# Designing a minibinder for MutT

The target is the bacterial DNA mismatch repair protein MutT.

Target sequence: MTQSLASAAAGVPKVGIGVLIQREGRILLGRRRNSHGDGSYSWCGGHLEYGETFEECAIREVREECGLVVRRLRFLCLHNILAYDKHYVDIQFTAEEVEPGEPQVLEPHKIADWGWYSLDALPRPLFRPVELALDAWAARRSYTPLAR

Starting binder: DKDDLEEDLMRILYLNNKKRNFKEDVEDGDISPEDAEERLEELEELIKEFERMYKELKKEDGPEAKVLKKQIKPVLAILKAILKMLKKIKKRR

Predicted complex (target, then binder):
């Protein structure tokens, strides 16, 4: 008896990596496009690719999406997320050291409209994984069990 | 510690953002009973963590701790009022 590759792929959660970048008390958010959570505000991130560490993925995605260069990362949280009809193991980092420069829209088909937002005036709606990460950070938790 | 204080100030800013958004949503009538239940869980956890922060800050004597305590107390009161409104919306089921 054989399982199809399509059936096995449909049942496999994806691994998502995200990176919170802060400057002078503001965080970097852009507007998502052409994917789940379309129109919501998120920070840089993407899927873990075969063979890279979490940190390598984080650094790569930041460079690809906005051109910033992250030098040091700190683990923020891990969540098992069921949202937007998707299933992610979602791993979030905060960038502790970022080279100078302004974010650029380098993948406008995925994320655009980069802005620096004060935490008391965040744009709406937030991408669900970003909202969960900020809630966990505010609560001093690195893991929150989620029921669907 | 200065870095811990700065991060706690940022947490208070985020809490204020959630408070404002939630108040607007309740006033606009946008929250279903199902949404209210989910938000109750999130809000209860945030209130507990900020109550814990406030309790720890009461043991501190510095001017930075005094500022933080003064900012947290009114926000907690408003969040608890929002919690009561959520419980009321949930009961409409």
């Amino acid at each position: 008896m054989t399982q199809s590759l399509a059936s096995a792929a449909a049942g496999v959660p994806k691994v998502g990596i995200g990176v919170l970048i802060q400057r002078e008390g503001r965080i970097l958010l852009g507007r998502r496009r052409n994917s789940h959570g379309d129109g919501s505000y998120s920070w840089c991130g993407g899927h873990l690719e075969y063979g890279e560490t979490f940190e390598e993925c984080a650094i790569r995605e930041v460079r690809e999406e906005c051109g910033l260069v992250v030098r040091r990362l700190r683990f923020l949280c891990l969540h098992n997320i069921l949202a937007y009809d998707k299933h992610y193991v979602d791993i979030q980092f905060t960038a502790e050291e970022v080279e100078p420069g302004e974010p650029q829209v380098l993948e406008p088909h995925k994320i655009a409209d980069w802005g620096w937002y004060s935490l008391d005036a965040l744009p709406r709606p937030l991408f669900r994984p970003v909202e969960l990460a900020l809630d966990a950070w505010a609560a001093r938790r690195s893991y929150t069990p989620l029921a669907r | 510690d200065k870095d811990d204080l700065e991060e706690d100030l940022m947490r208070i800013l985020y809490l204020n953002n959630k408070k404002r958004n939630f108040k607007e949503d309740v006033e606009d009538g946008d929250i279903s009973p199902e949404d209210a239940e989910e938000r109750l869980e999130e809000l209860e956890e945030l209130i507990k963590e900020f109550e814990r922060m406030y309790k720890e800050l009461k043991k501190e004597d510095g001017p930075e701790a005094k500022v933080l305590k003064k900012q947290i107390k009114p926000v907690l009161a408003i969040l608890k009022a929002i919690l009561k409104m959520l419980k009321k919306i949930k009961k409409r089921r």

Every structure and outcome here is computed, and none has been tested experimentally.

## Helix 1 and its neighbors

What do D8E, L13Y and Y14L do together? The binder's Asp8 forms a salt bridge with target Arg140, and Leu13 rests on target Leu119 and Asp120. Tyr14 lies against the target's Leu122, Leu134 and Ala138 and hydrogen-bonds to Asp135.

Prediction: Computed binding drops sharply, and no reliable pose emerges. Leucine lacks tyrosine's reach and hydroxyl, which may matter, but the changes cannot be separated.

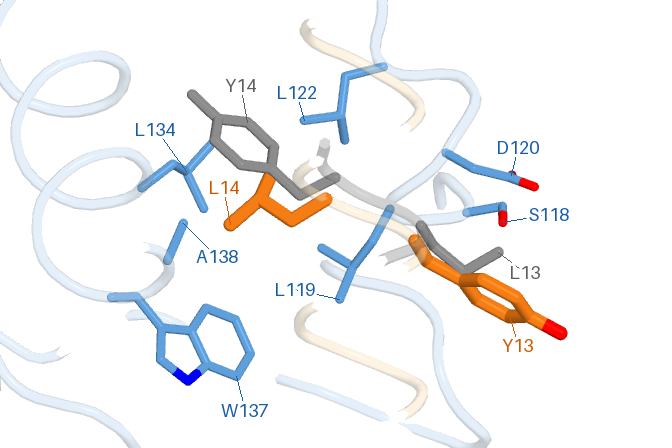
Y14L and L13Y near target Leu119, Asp120, Leu122 and Leu134, with old side chains gray, new ones orange and target residues blue. Throughout, dashed lines are the polar contacts of just the one model drawn; the description keeps to bonds found in a majority of the models.

How about N17V, D25Y and E49L? Asn17 touches target Asp120 and Leu122, hydrogen-bonding to the latter's backbone. Asp25 pairs with target Arg124, and Glu49 meets target Ala139.

Prediction: This is a far poorer predicted binder. Leu49 still meets Ala139, but Val17 keeps only Asp120 and Tyr25 has no lasting partner. Losing the hydrogen bond and salt bridge is a plausible cause.

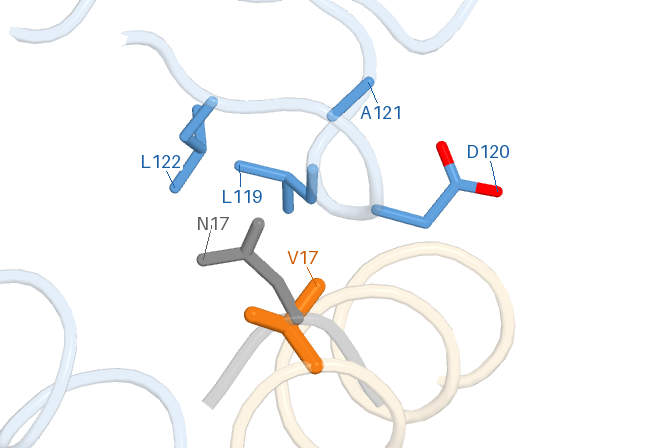
N17V beside target Leu119, Asp120, Ala121 and Leu122.

What happens with Y14Q, N17D and K18R? Tyr14 and Asn17 both touch target Leu122, while Lys18 forms a salt bridge with target Asp135.

Prediction: The trio is predicted to weaken binding greatly, leaving the pose uncertain. Possibly glutamine covers the target's leucines poorly, or Asp17 is repelled by target Asp120.

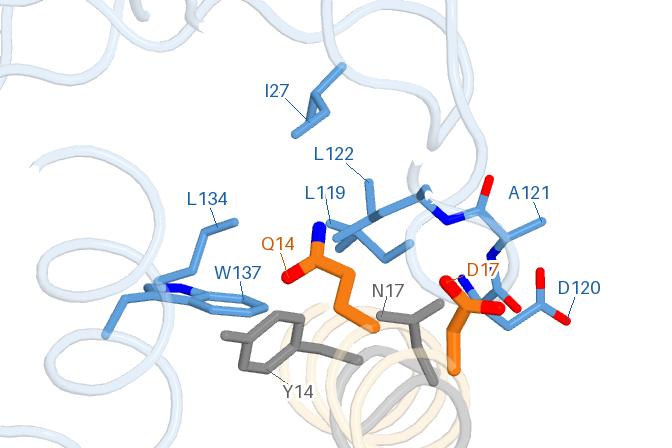
Y14Q and N17D laid onto the earlier design's pose, near target Asp120, Leu122 and Leu134.

Where do L13Y, D25H and L46M lead? Leu13 sits on target Leu119 and Asp120, Asp25 pairs with target Arg124, and Leu46 grazes target Ala138 and Ala139.

Prediction: Computed binding goes far down. Tyr13 keeps leucine's partners, but His25 and Met46 make no lasting contact, and Asn17 stops packing against target Leu122. The missing negative charge beside Arg124 may contribute.

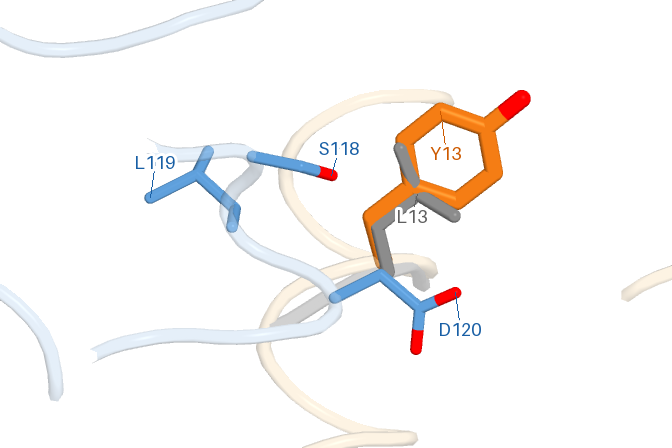
L13Y beside target Ser118, Leu119 and Asp120.

What comes of R11I, N17Y and N21W? Arg11 lies along target Trp137, Ala138 and the similarly charged Arg140, and hydrogen-bonds to Trp137's backbone. Asn17 bonds to the backbone of target Leu122, and Asn21 touches target Arg124.

Prediction: The combination is computed to be unfavorable. Both new rings touch Arg124, and Ile11 stays on Trp137 and Ala138, but the backbone hydrogen bonds disappear. Bulk apparently does not compensate.

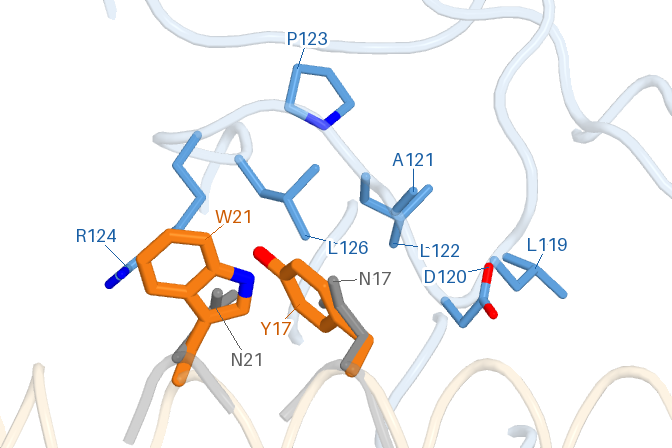
N17Y and N21W near target Asp120, Leu122 and Arg124.

And R11L, E24S and L46I? Arg11 bonds to the backbone of target Trp137, Glu24 forms a salt bridge with target Arg124, and Leu46 skims target Ala138 and Ala139.

Prediction: These changes are predicted to weaken binding. Leu11 touches Trp137 and Ala138 without the hydrogen bond, while Ser24 and Ile46 lose touch with the target. A new salt bridge from binder Glu7 to target Arg140 seems not to repay those losses.

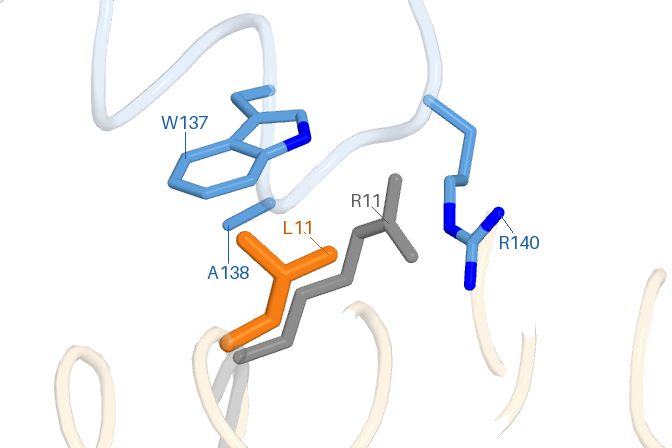
R11L beside target Trp137, Ala138 and Arg140.

## Around target Leu119 and Asp120

What do M10V and E49V bring? Met10 contacts the target's Gln22, Gly25, Leu119 and Trp137, and Glu49 rests on target Ala139.

Prediction: Computed binding is essentially unchanged, and the starting design remains the baseline. Val10 retains only Leu119 and Trp137, while Val49 stays on Ala139. A smaller hydrophobic group may be enough at position 10.

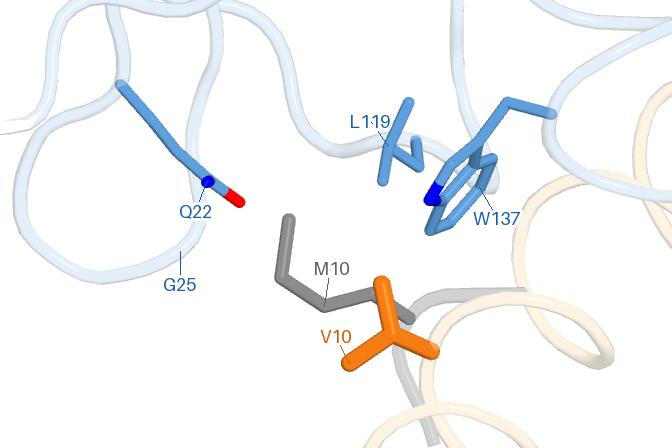
M10V among target Gln22, Gly25, Leu119 and Trp137.

How do M10L, I12V and L13K fare? Met10 reaches from target Leu119 and Trp137 to Gln22 and Gly25, Ile12 has no regular target partner, and Leu13 lies on target Leu119 and Asp120.

Prediction: This is a better predicted binder, and it becomes the baseline. Leu10 keeps all of methionine's partners except Gln22, Val12 stays out of contact, and Lys13 packs where leucine did. Lysine's carbon chain and positive tip may suit a leucine next to an aspartate, although no salt bridge appears and credit cannot go to one change.

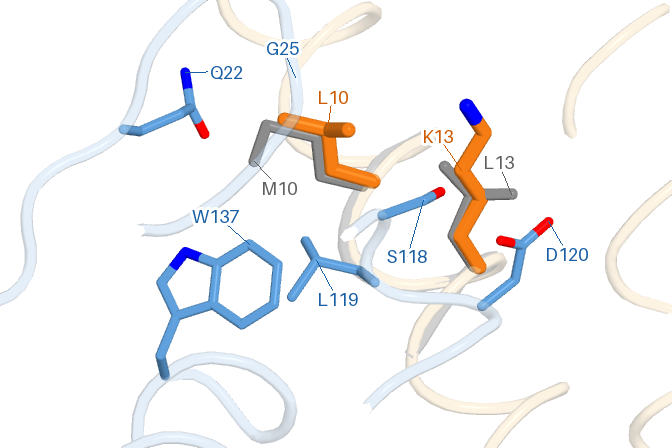
M10L and L13K near target Gly25, Leu119, Asp120 and Trp137.

What follows from E7S, N17I and D25M? Glu7 leans on and hydrogen-bonds to target Trp137, Asn17 bonds to the backbone of target Leu122, and Asp25 pairs with target Arg124.

Prediction: Computed binding falls steeply, with no dependable pose. Serine is much shorter than glutamate, and the other replacements are nonpolar, so all those polar links are probably at risk.

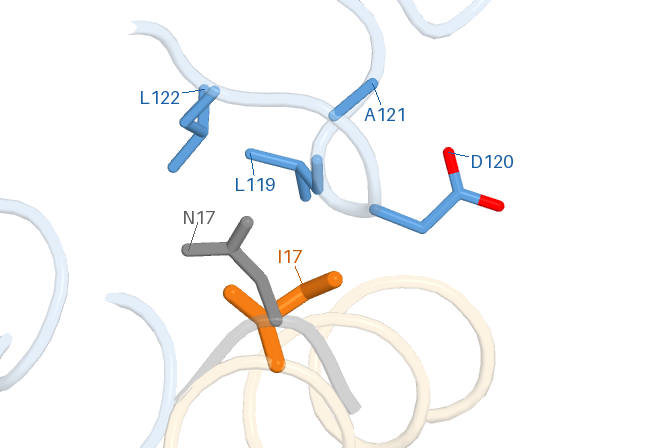
N17I beside target Leu119, Asp120, Ala121 and Leu122.

What about L10I, Y14M and N17V? Leu10 touches target Gly25, Leu119 and Trp137. Tyr14 spans target Leu122, Leu134, Trp137 and Ala138 and bonds to Asp135, while Asn17 bonds to Leu122's backbone.

Prediction: The set is computed to be strongly unfavorable, and the binder cannot be placed with confidence. Since valine is tolerated at position 10, suspicion falls more on the loss of Tyr14 and Asn17.

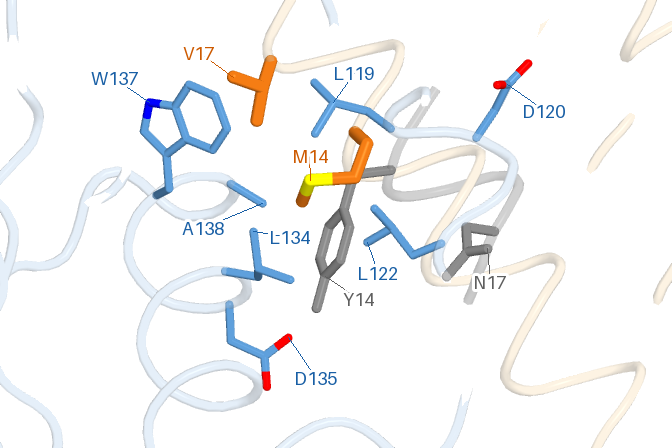
Y14M and N17V near target Asp120, Leu122, Leu134 and Asp135.

## The edges of the interface and beyond

What is the effect of K19A and E42Y? Lys19 has no consistent target contact. Glu42, on helix 2, forms a salt bridge with target Arg128 but also sits near the negative Asp135.

Prediction: Computed binding goes up, and both changes join the baseline. Neither new residue holds a target contact. Binder Glu7 gains a salt bridge to target Arg74, Glu24 loses its bridge to target Arg124, and Arg52 comes near target Arg141. Relieving repulsion with Asp135 may help, as may alanine's preference for helices.

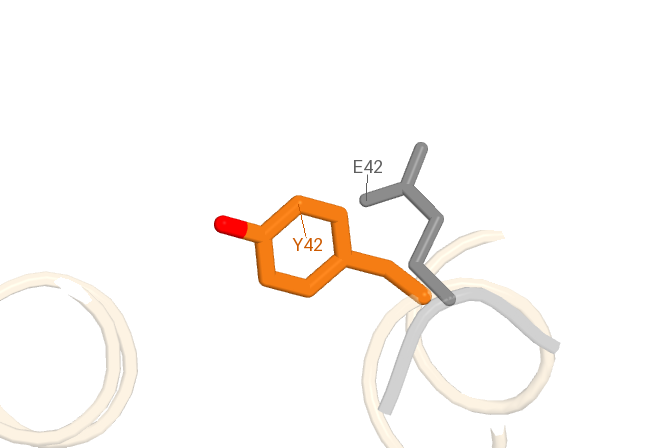
E42Y with the old binder laid onto the new pose, and no target residue close enough to draw.

What do I31V, L43F and R92N do? These binder positions lie in a loop, helix 2 and helix 3 respectively, and none regularly touches the target.

Prediction: The result is a poorer predicted binder. The new residues also stay out of contact, yet Asn17's hydrogen bond moves from target Leu122's backbone to Asp120's, and binder Arg20 loses its own bond there. The effect is presumably indirect.

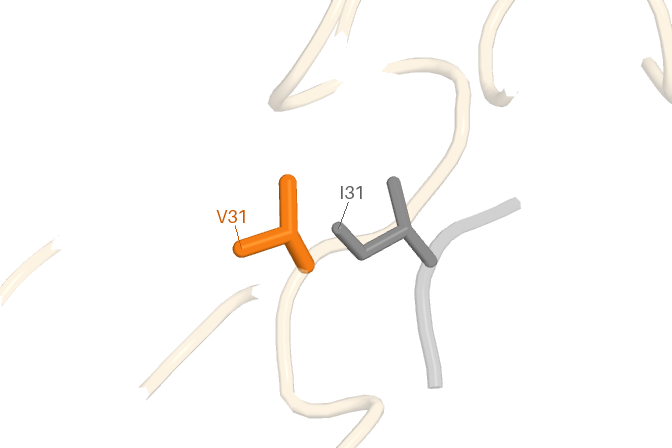
I31V with the old binder laid onto the new pose, and no target residue near enough to show.

How do K13E, R20V and E24I play out? Lys13 lies on target Leu119 and Asp120, Arg20 hydrogen-bonds to Asp120's backbone, and Glu24 now only brushes target Arg124.

Prediction: They are predicted to weaken binding substantially. Glu13 keeps Leu119 but puts negative charge near Asp120, while Val20 and Ile24 lack stable contacts. Repulsion and the lost hydrogen bond are likely contributors.

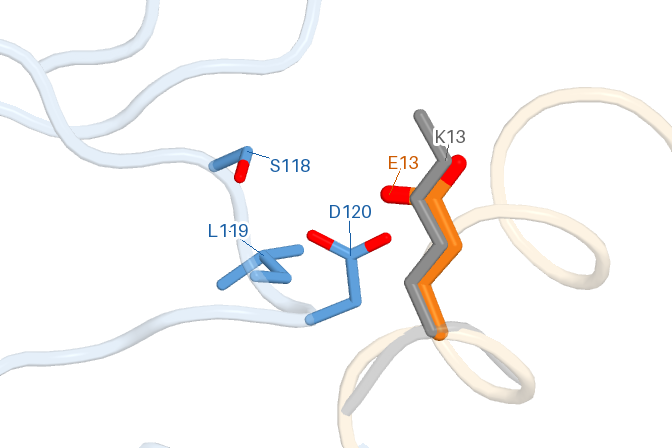
K13E beside target Ser118, Leu119 and Asp120.

## Target residues Trp137 to Arg141

What happens with R11Y, E45Q and E56Q? Arg11 lies along target Trp137, Ala138 and Arg140, bonding to Trp137's backbone. Glu45 forms a salt bridge with target Arg141, and Glu56 grazes Arg140.

Prediction: Computed binding goes down a long way. Tyr11 preserves arginine's packing and backbone bond and adds a hydrogen bond to Trp137, but binder Tyr14 slips off that tryptophan. Neither glutamine holds a contact, so removing negative charge near the target's arginines may be the greater cost.

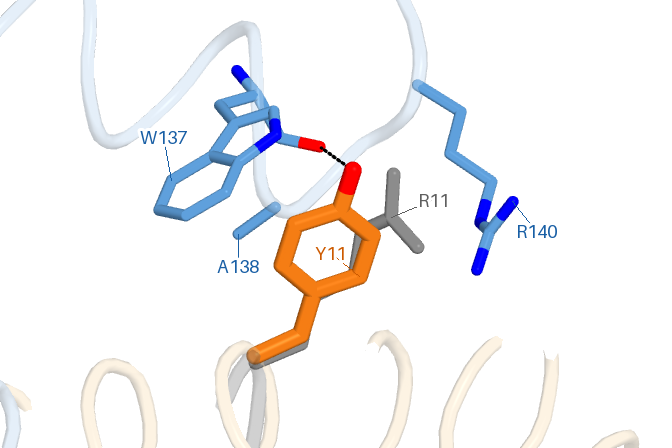
R11Y beside target Trp137, Ala138 and Arg140.

And E49Q with R52S? Glu49 has no persistent target contact in this baseline, while Arg52 sits near another positive residue, target Arg141.

Prediction: The pair is computed to be unfavorable. Gln49 just reaches target Asp135, and Ser52 removes the apparent repulsion. The contacts do not explain this result.

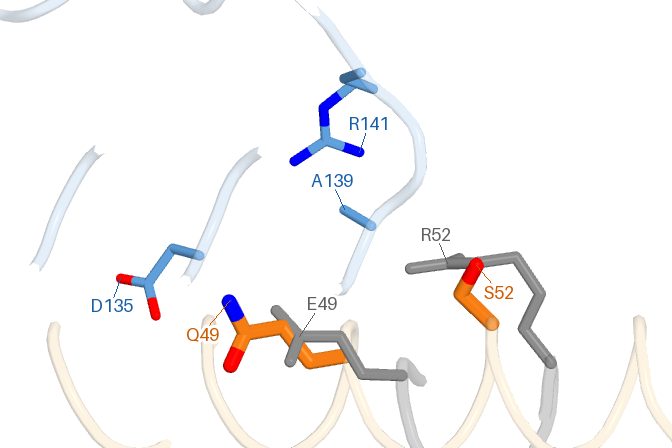
R52S and E49Q near target Asp135, Ala139 and Arg141.

Where do R11T, K13H and N21Q lead? Arg11 bonds to the backbone of target Trp137, Lys13 covers target Leu119 and Asp120, and Asn21 touches target Arg124.

Prediction: This is a much poorer predicted binder. Gln21 gains a hydrogen bond to target Leu122's backbone, but Thr11 loses the one to Trp137 and His13 leaves Asp120. Binder Glu45 also loses its bridge to target Arg141. These losses probably outweigh the gain.

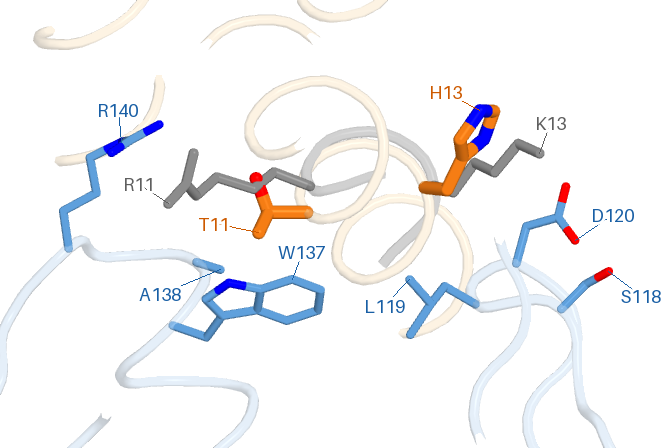
R11T and K13H near target Leu119, Asp120, Trp137 and Ala138.

## What MutT wants from a binder

The best design carries M10L, I12V, L13K, K19A and E42Y. It is a far better predicted binder than the start, with a confidently modelled interface.

Final binder: DKDDLEEDLLRVKYLNNKARNFKEDVEDGDISPEDAEERLEYLEELIKEFERMYKELKKEDGPEAKVLKKQIKPVLAILKAILKMLKKIKKRR

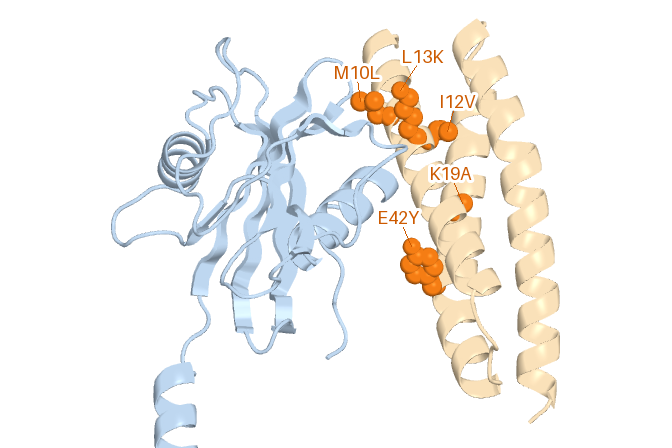
The final complex, with the target pale blue, the binder pale orange and side chains that differ from the start as orange spheres.

Because every step combines changes, preferences at single positions are inferences. Helix 1 carries most of the interface. The predictions favor a hydrophobic residue at 10 against target Leu119 and Trp137, lysine at 13 beside target Asp120, and Tyr14 covering the target's leucines while bonding to Asp135. They also favor keeping Arg11, Asn17 and Arg20, which hydrogen-bond to the target's backbone.

Around that core, the favored design pairs opposite charges: binder Glu7, Asp8, Asp25 and Glu45 with target Arg74, Arg140, Arg124 and Arg141 respectively, and binder Lys18 with target Asp135.

The predictions argue against acidic residues near target Asp120, and perhaps at binder position 42. Above all, they disfavor replacing Tyr14 or trading the polar side chains at 11, 17 and 25 for hydrophobic ones.